The surface this nanobody covers on a cyanobacterial chorismate mutase is mostly one face of a helix, where acidic side chains alternate with small hydrophobic patches, together with a few neighboring loops. Nothing here is measured in a lab: structures and outcomes alike are computed predictions.

Target: MTVRAIRGATTATDDSAIAIQEATYELLDIIEARNHDVLYLPDVVSVIFSVTHDLRQIFPAATARHRPGWENIPLLDVQQMYVKQGLPKCIRCLIQFNTLDPALKVHHVYLHQAKGLRPDWG

Starting nanobody: EVQLVESGGGLVQPGGSLRLSCAASGYTFSLLVMGWYRQAPGKGREFVAAIYRLGSIEYADSVKGRFTISRDNSKNTVYLQMNSLRAEDTAVYYCAASRLGILYMDYWGQGTQVTVSS

Predicted starting complex, target first:
């Protein structure tokens, strides 16, 4: 048994509840799709979301818990540390999960304006 | 009820191109995640491409760089531009739609045949 992690990031179009919800749903759906063969939701230990200060209308975790299979996953929303010239309207997540396969390959997901954060992870 | 109608399939030589279209009706198109799947003879249905409401795009590895998905919300239509076609692209291509995402496709078109043969 080993612990692995998947990192994701995206941007919302604006500081509205709908824009934050849609960006969160899109990010999580693509994470699950790209990691379908390795990510088993009952094995997820926790998910941490961070948001930049300019996203204030809704918690990403409040959105995420409504996804099928996410009802019992521990979720935490945190404030992204402010960095001058940092990427605005950014939602990041870290998904930690248990696996029996030490050689498995994960696929990190970076969308929209967040693609520049880790271009090597694609 | 969402209805999806594909068009643009046909016979094409290897290296050729085709453009598939899928017209959607019966729901607000801009709220749908749209996608393309295909099924070759004797094989299961496989994912090809999807485009989300916010414009994020996913491709199967086998078609990256050759196929382009796009949508026109004013025409309630999703497109699949297929370039550099190969014999292994031969399949019935299905348009699909979801209110949630590519793991939850709820609505399917009738399919359009694409045949790549010399």
């Amino acid at each position: 048994m080993t612990v692995r992690a998947i990192r994701g990031a995206t941007t919302a179009t604006d500081d509205s509840a709908i824009a934050i919800q849609e960006a969160t749903y899109e990010l999580l759906d693509i994470i699950e799709a790209r990691n379908h063969d390795v990510l088993y939701l009952p094995d997820v230990v926790s998910v941490i979301f961070s948001v930049t200060h300019d996203l204030r209308q809704i918690f990403p975790a409040a959105t995420a818990r409504h996804r099928p299979g996410w009802e019992n996953i521990p979720l935490l929303d945190v404030q992204q540390m402010y960095v001058k010239q940092g990427l605005p309207k950014c939602i990041r997540c870290l998904i930690q999960f248990n696996t029996l396969d030490p050689a498995l390959k994960v696929h990190h997901v970076y969308l929209h304006q967040a693609k520049g954060l880790r271009p090597d992870w694609g | 009820e969402v209805q999806l109608v594909e068009s643009g399939g046909g016979l094409v030589q290897p290296g050729g191109s085709l453009r598939l279209s899928c017209a959607a009706s019966g729901y607000t198109f801009s709220l749908l995640v749209m996608g393309w799947y295909r099924q070759a003879p004797g094989k299961g249905r496989e994912f090809v491409a999807a485009i989300y409401r916010l414009g994020s795009i996913e491709y199967a590895d086998s078609v990256k760089g050759r196929f382009t998905i796009s949508r026109d919300n004013s025409k309630n239509t999703v497109y699949l531009q297929m370039n550099s076609l190969r014999a292994e692209d031969t399949a019935v291509y299905y348009c699909a739609a979801s209110r949630l995402g590519i793991l939850y496709m709820d609505y399917w078109g009738q399919g359009t045949q694409v045949t790549v043969s010399s």

Numbering runs sequentially along each chain, without an antibody scheme. Initially, the binder's CDR2 loop lies along the target's Glu22, Glu26, Asp29, Ile30 and Arg34, while CDR3 reaches Asp29, Glu32, Ala33 and Pro68. Substitutions are always in the binder. Each mutant is built on the current lead, the best design so far, and compared with it.

## Mutant 1: Leu54Lys

Leu54 in CDR2 packs against the target's Glu22 and Glu26. Judged against the starting design, Leu54Lys confers greatly diminished predicted binding. No reliable pose emerges. Lysine might seem a natural partner for two glutamates, but their side chains also have nonpolar stems, which a branched leucine probably covers better.

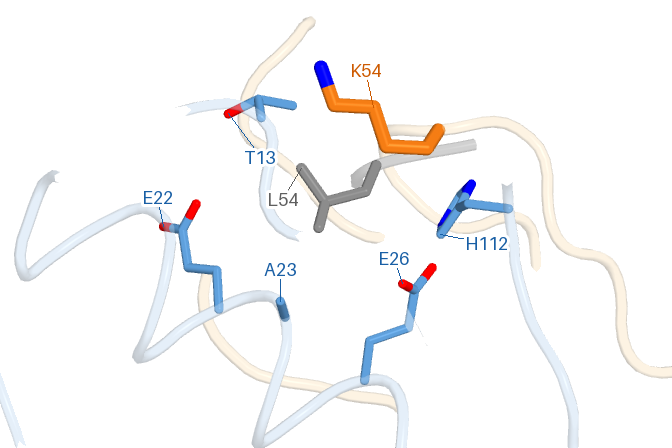
Leu54Lys near the target's Glu22, Ala23 and Glu26, with the old side chain gray, the new one orange and target residues blue. Throughout, dashed lines are the polar contacts of just the one model drawn; some don't hold up in repeat predictions, and the text doesn't count them.

## Mutant 2: Tyr52Phe

Tyr52 in CDR2 rests on the target's Glu26, Asp29 and Ile30 and hydrogen-bonds to Asp29. Introducing Tyr52Phe decreases predicted affinity, and the binder's placement becomes uncertain. Phenylalanine lacks only the hydroxyl, so the bond to Asp29 likely matters.

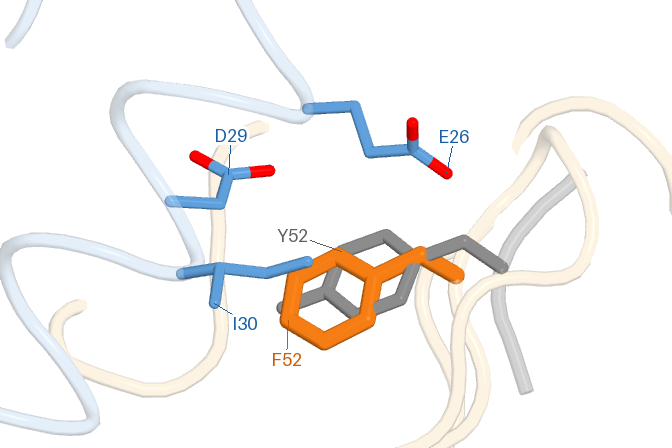
Tyr52Phe beside the target's Glu26, Asp29 and Ile30.

## Mutant 3: Arg53Lys

Arg53 in CDR2 forms a salt bridge with the target's Glu22. The modelling suggests that Arg53Lys enhances recognition of the target. Lysine keeps the bridge and also packs against Glu22, perhaps because its slimmer tip allows a closer fit. This mutant becomes the current lead.

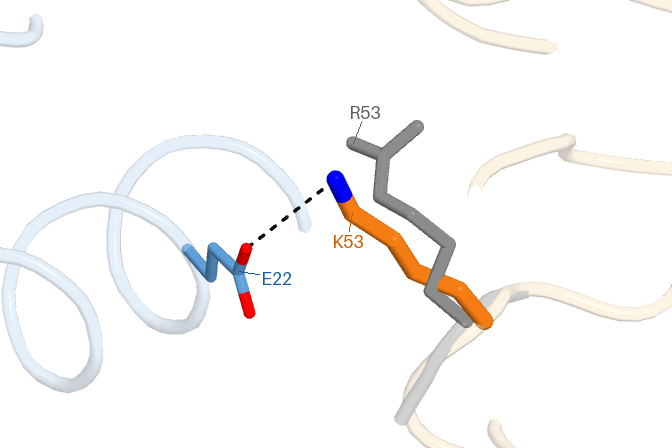
Arg53Lys with the target's Glu22.

## Mutant 4: Ile57Thr, Leu103Arg, Tyr104Phe

Ile57 in CDR2 has no steady target contact. In CDR3, Leu103 lies against the target's Glu32 and Ala33, and Tyr104 against Pro68. In silico, the triple mutant's affinity falls far below the current lead's. With no dependable pose and three simultaneous changes, the cause cannot be assigned.

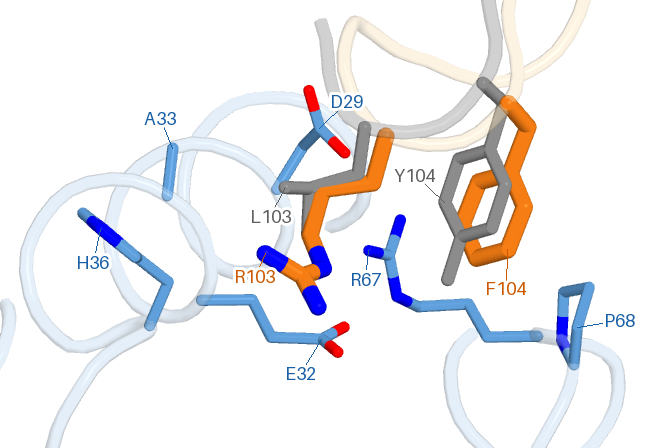
Leu103Arg and Tyr104Phe near the target's Glu32, Ala33, His36 and Pro68.

## Mutant 5: Leu103Arg

Here Leu103, which covers the target's Glu32 and Ala33, changes alone. Owing to Leu103Arg, the modelled complex weakens. Arginine packs on Glu32 and forms a salt bridge with it, but leaves Ala33. In this setting, an exposed ion pair apparently does not repay the lost hydrophobic contact.

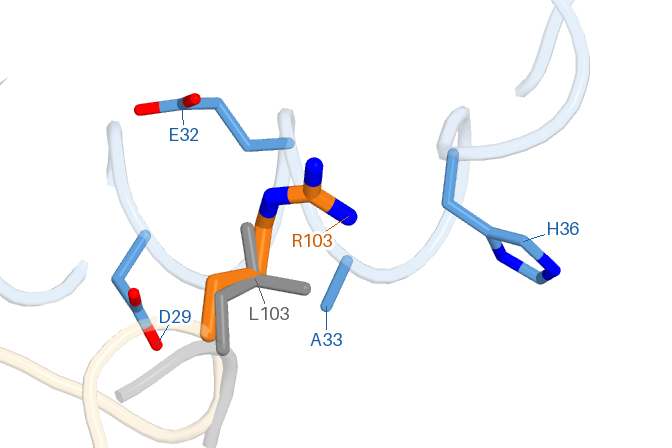
Leu103Arg among the target's Asp29, Glu32, Ala33 and His36.

## Mutant 6: Tyr52Arg, Ser56Asp, Leu100Ile

Tyr52 bonds to the target's Asp29, Ser56 in CDR2 hydrogen-bonds to Glu26 and His112, and Leu100 in CDR3 leans on Tyr25. Swapping in all three substitutions is expected to leave a much weaker binder. No pose is trustworthy. Losing the tyrosine and placing an aspartate near the target's acidic Glu26 are both plausible causes.

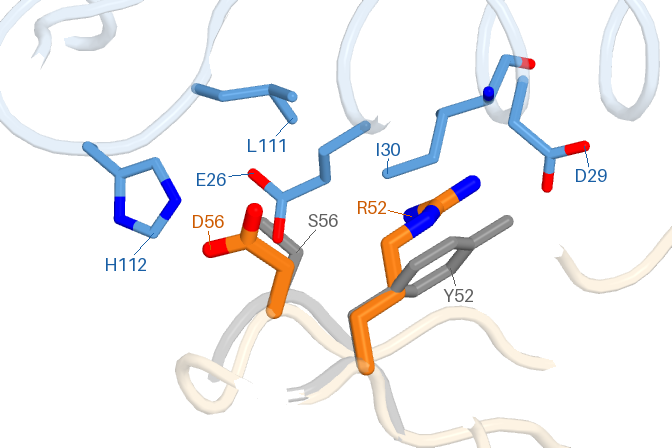
Tyr52Arg and Ser56Asp, laid onto the earlier design's pose, near the target's Glu26, Asp29, Ile30 and His112.

## Mutant 7: Tyr52Ser

Tyr52 offers the target's helix both a ring and a hydroxyl. Against the current lead, Tyr52Ser confers sharply diminished predicted binding, with no settled pose. Serine has a hydroxyl too, but is probably too short to reach the target's Asp29 or cover Ile30.

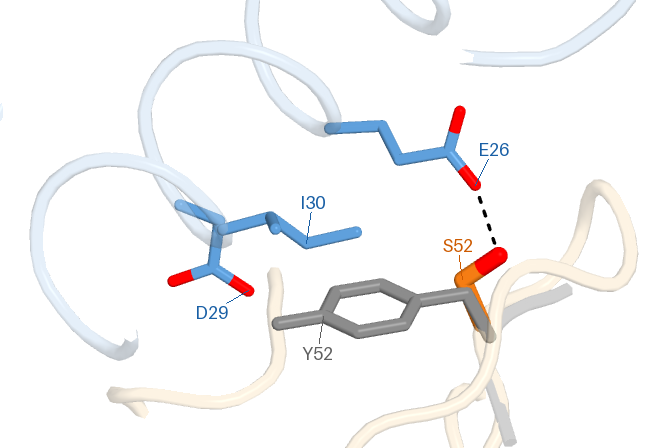
Tyr52Ser with the target's Glu26, Asp29 and Ile30.

## Mutant 8: Gly55Ile, Ser56Ala, Gly101Ile

Gly55 in CDR2 grazes the target's Glu26, Ser56 bonds to Glu26 and His112, and Gly101 in CDR3 brushes Asp29. Introducing these substitutions greatly decreases predicted affinity, and the binder finds no convincing placement. Bulk at either glycine could distort a loop, and alanine lacks serine's hydroxyl, but the effects are not separable here.

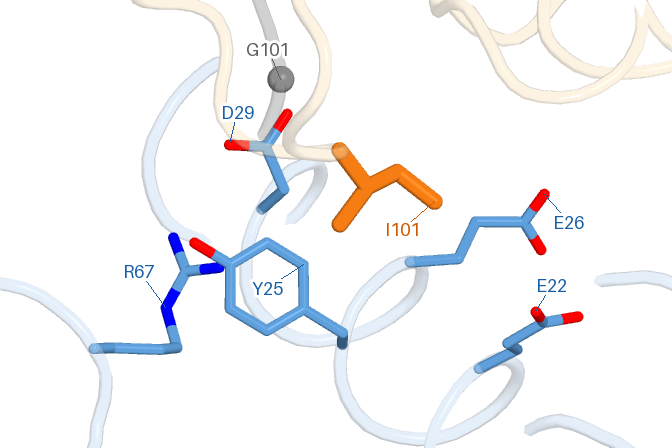
Gly101Ile, laid onto the earlier design's pose, near the target's Tyr25, Asp29 and Arg67.

## Mutant 9: Tyr52Val

Tyr52 spans the target's Glu26, Asp29 and Ile30. The prediction is that Tyr52Val severely hinders recognition. The pose is again unresolved. Valine is hydrophobic, but presumably too small to replace the ring, and its side chain cannot hydrogen-bond.

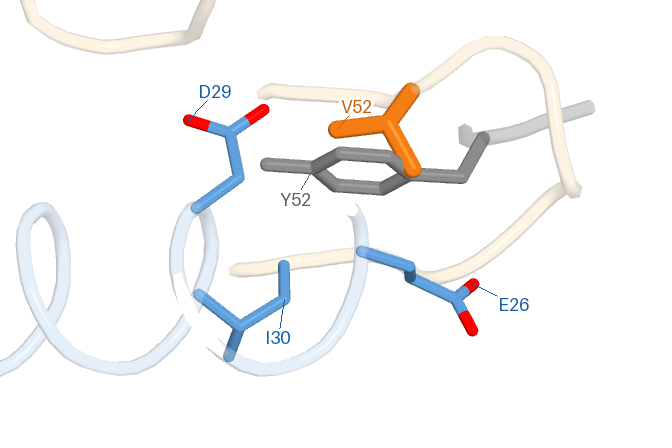
Tyr52Val facing the target's Glu26, Asp29 and Ile30.

## Mutant 10: Tyr52Phe, Leu100Phe, Leu103Glu

These positions hold the target at Asp29 (Tyr52), Tyr25 (Leu100) and Glu32 and Ala33 (Leu103). In silico, the mutant's affinity declines steeply, leaving no reliable pose. Tyr52Phe is already unfavorable alone, and a glutamate near the target's Glu32 may add repulsion. The effect of Leu100Phe is unknown.

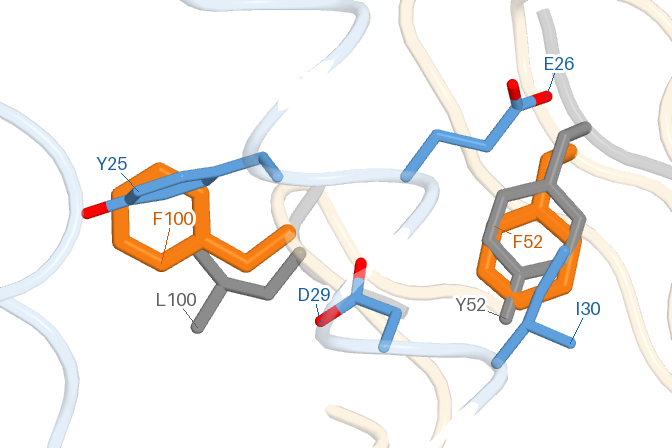
Tyr52Phe and Leu100Phe by the target's Tyr25, Glu26, Asp29 and Ile30.

## Mutant 11: Phe29Ser, Leu100Tyr, Leu103Arg

The binder's Phe29 in CDR1 has no steady target contact, while Leu100 touches the target's Tyr25 and Leu103 touches Glu32 and Ala33. Owing to the three substitutions together, the modelled complex strengthens greatly.

Tyr100 packs on both Tyr25 and Pro68 of the target, and its backbone hydrogen-bonds to Arg67. Arg103 now lies against His36, and Ser29 stays off the interface. Elsewhere, the binder's Leu32 gains packing on Tyr25, and Ser56 a backbone bond to Glu26.

A ring linking the target's helix to its nearby loop is an attractive explanation, especially as Leu103Arg alone was unfavorable, but this mutant cannot apportion credit. All three substitutions carry forward in the new current lead.

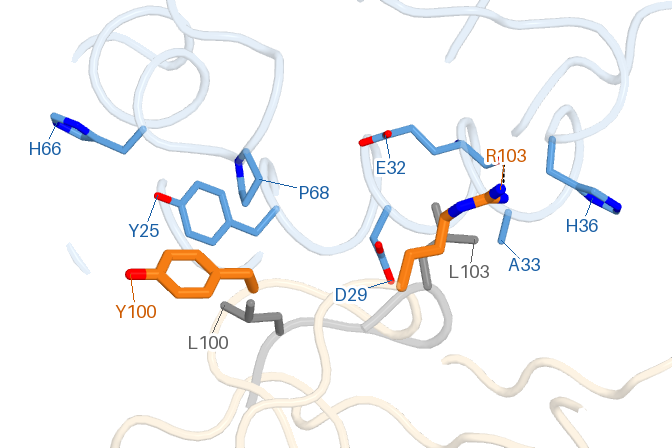
Leu100Tyr and Leu103Arg with the target's Tyr25, Glu32, Ala33, His36 and Pro68.

## Mutant 12: Tyr52Phe, Arg99Gly, Tyr100Trp

Tyr52 bonds to the target's Asp29, Arg99 in CDR3 skims Tyr25, and Tyr100 links Tyr25, Arg67 and Pro68. Swapping in this trio is predicted to give a weaker binder.

Trp100 keeps tyrosine's contacts and adds packing on His66 and Arg67, while Gly99 still only skims Tyr25. Phe52 packs as before but loses the Asp29 bond, and the binder's Ile102 leaves the target's Ala33. Those losses may outweigh the extra contact, though tryptophan's own effect is not isolated.

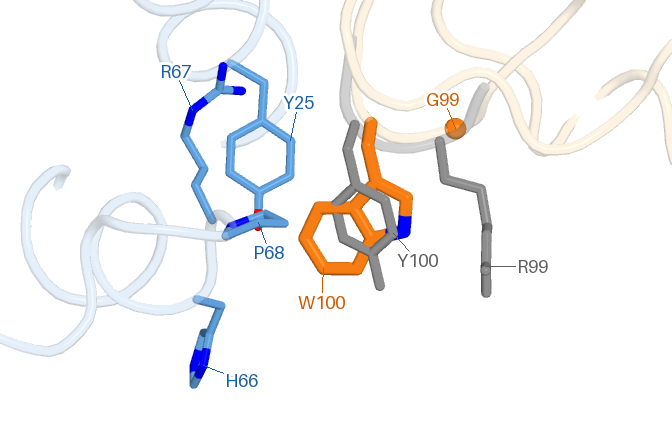
Arg99Gly and Tyr100Trp near the target's Tyr25, His66, Arg67 and Pro68.

## Mutant 13: Gly101Asn

Gly101 makes only glancing contact with the target's Asp29. Judged against the current lead, Gly101Asn confers diminished predicted binding. Asn101 and its neighbor Ile102 now pack on Asp29, but Tyr100 loses the target's Pro68 and Ile102 loses Ala33. Adding a side chain seems to shift CDR3 off its existing footholds.

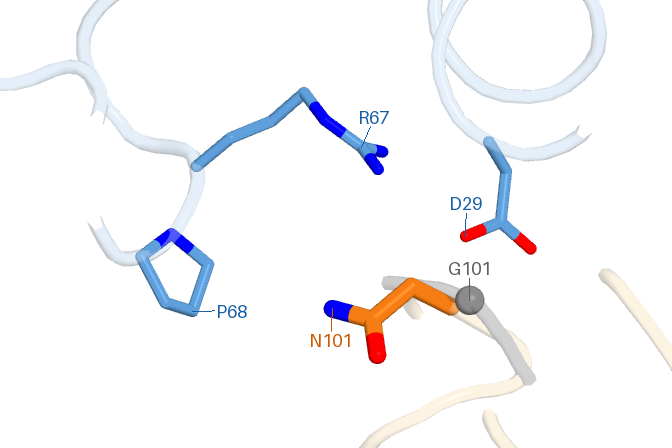
Gly101Asn with the target's Asp29, Arg67 and Pro68.

## Mutant 14: Ile102Asp

Ile102 in CDR3 covers the target's Ala33 and hydrogen-bonds through its backbone to Asp29. Introducing Ile102Asp decreases predicted affinity drastically. Asp102 abandons both contacts for the target's Pro68. The loop rearranges: Gly101 bonds to Arg67 and Arg103 meets Ala33, while Tyr100 loses Arg67 and Pro68. A carboxylate is probably unwelcome on a nonpolar patch flanked by acids.

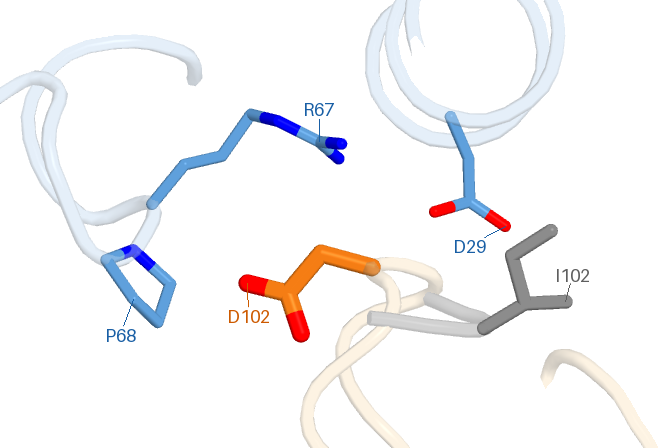
Ile102Asp, with the old binder laid onto the new pose, near the target's Asp29, Arg67 and Pro68.

## Mutant 15: Gly101Ile

Gly101, just within reach of the target's Asp29, changes to isoleucine alone. The modelling suggests that this strongly hinders recognition. Ile101 takes up the target's Pro68 while Tyr104 loses it, and Ile102 trades packing on Ala33 for Asp29. Since polar and nonpolar replacements both disturb their neighbors, glycine's small size or backbone freedom is likely what counts.

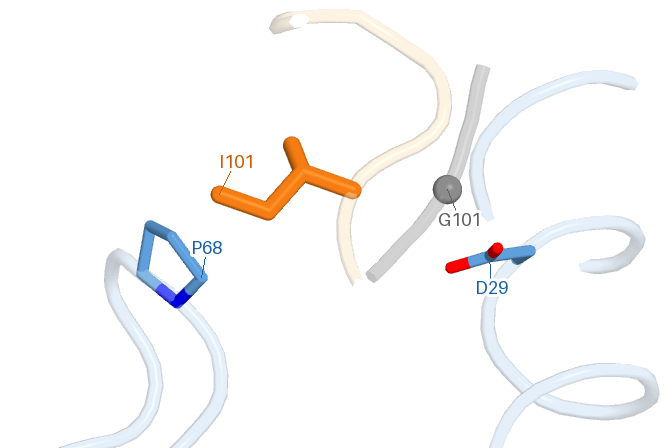
Gly101Ile with the target's Asp29 and Pro68.

## Mutant 16: Tyr100Pro

Tyr100 packs on the target's Tyr25 and Pro68, with a backbone bond to Arg67. In silico, the Tyr100Pro mutant's affinity declines relative to the current lead. Proline preserves the backbone bond but loses both packing contacts, suggesting that the aromatic side chain makes its own contribution.

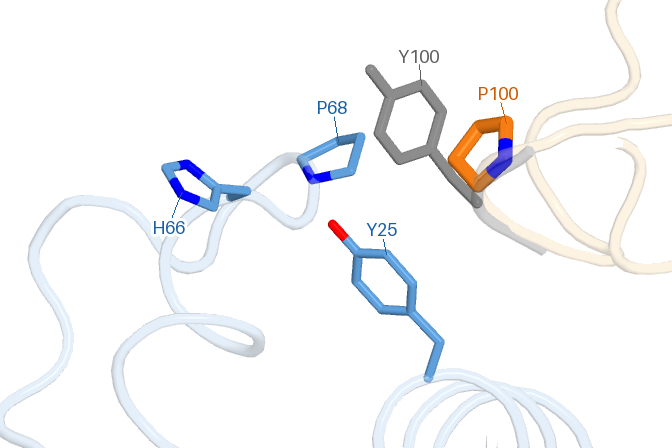
Tyr100Pro near the target's Tyr25, His66 and Pro68.

## Mutant 17: Leu32Phe, Tyr100Trp, Gly101Glu

The binder's Leu32 in CDR1 and Tyr100 both contact the target's Tyr25, with Tyr100 also holding Arg67 and Pro68. Gly101 grazes Asp29. With these substitutions, the modelled complex weakens greatly.

Phe32 reaches Tyr25 and Glu26, but Trp100 retains only a faint touch on Tyr25. Glu101 packs on Pro68 and forms a salt bridge with Arg67, yet sits near the like-charged Asp29. The binder's Arg103 similarly approaches Arg67, and Ile102 leaves Ala33. Tryptophan packed well in mutant 12, so Gly101Glu is a reasonable suspect, though unproven.

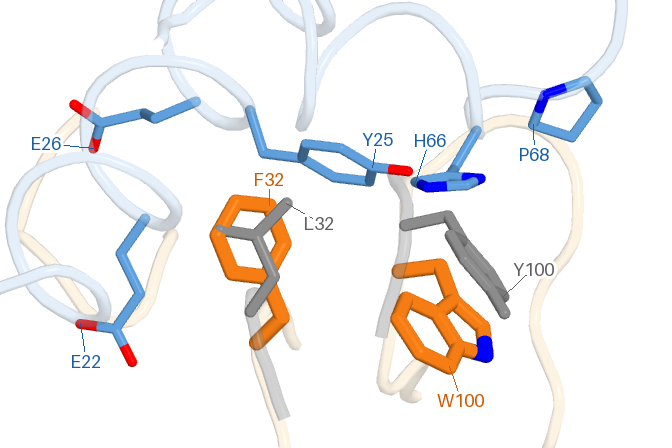
Leu32Phe and Tyr100Trp near the target's Tyr25, Glu26, His66 and Pro68.

## Mutant 18: Tyr52Leu

Tyr52 combines packing on the target's Glu26, Asp29 and Ile30 with its bond to Asp29. Swapping in Tyr52Leu is expected to leave a far weaker binder. Leucine touches the same residues but cannot make the bond. Ser56 gains contact with Ile30, and Ile102 moves its packing from Ala33 to Asp29. Since phenylalanine cost less on an earlier lead, the flat ring probably matters alongside the hydroxyl.

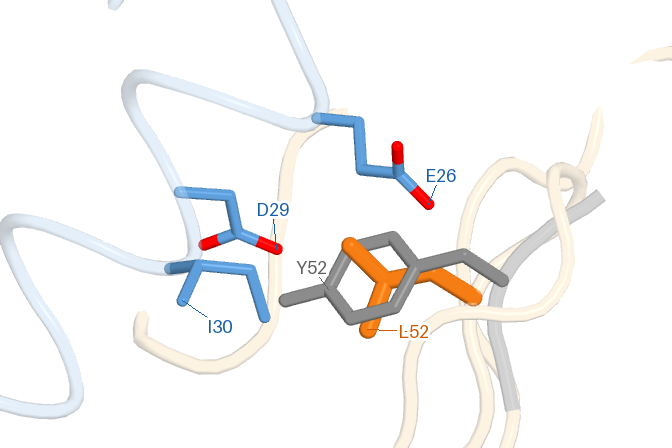
Tyr52Leu against the target's Glu26, Asp29 and Ile30.

## What this target wants

The best design overall is mutant 11, carrying Phe29Ser, Arg53Lys, Leu100Tyr and Leu103Arg. Its interface is confidently modelled, and its predicted binding is far better than the starting design's.

Final nanobody: EVQLVESGGGLVQPGGSLRLSCAASGYTSSLLVMGWYRQAPGKGREFVAAIYKLGSIEYADSVKGRFTISRDNSKNTVYLQMNSLRAEDTAVYYCAASRYGIRYMDYWGQGTQVTVSS

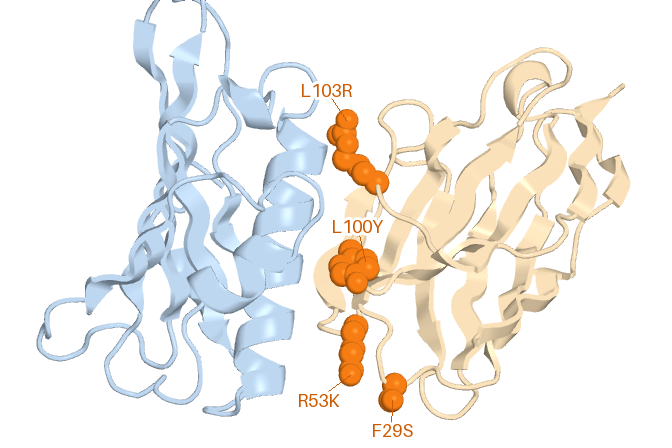
The final complex, with the target pale blue, the binder pale orange and side chains that differ from the start as orange spheres.

In CDR2, the predictions favor tyrosine at 52, with its ring on the target's helix and its hydroxyl at Asp29. They prefer lysine to arginine at 53, facing Glu22, and leucine to lysine at 54, over Glu22, Ala23 and Glu26. The binder's Ser56 bonds to Glu26 and its Glu58 pairs with Arg34, though neither was tested alone.

In CDR3, they favor an aromatic residue at 100 spanning the target's Tyr25 and Pro68, with tyrosine best supported, then glycine at 101 and a hydrophobic residue at 102 over Ala33. Arg103 against His36 is supported only alongside its companion substitutions. Tyr104 completes the interface, packing on Pro68 and hydrogen-bonding to its backbone and to Glu32, while the binder's Leu32 adds cover on Tyr25.

The predictions argue against replacing Tyr52, adding a side chain at 101, or putting an acid at 102. They also caution against trading nonpolar packing for positive charge merely because the helix is acidic. New contacts repeatedly fail to help when they come at the cost of established ones.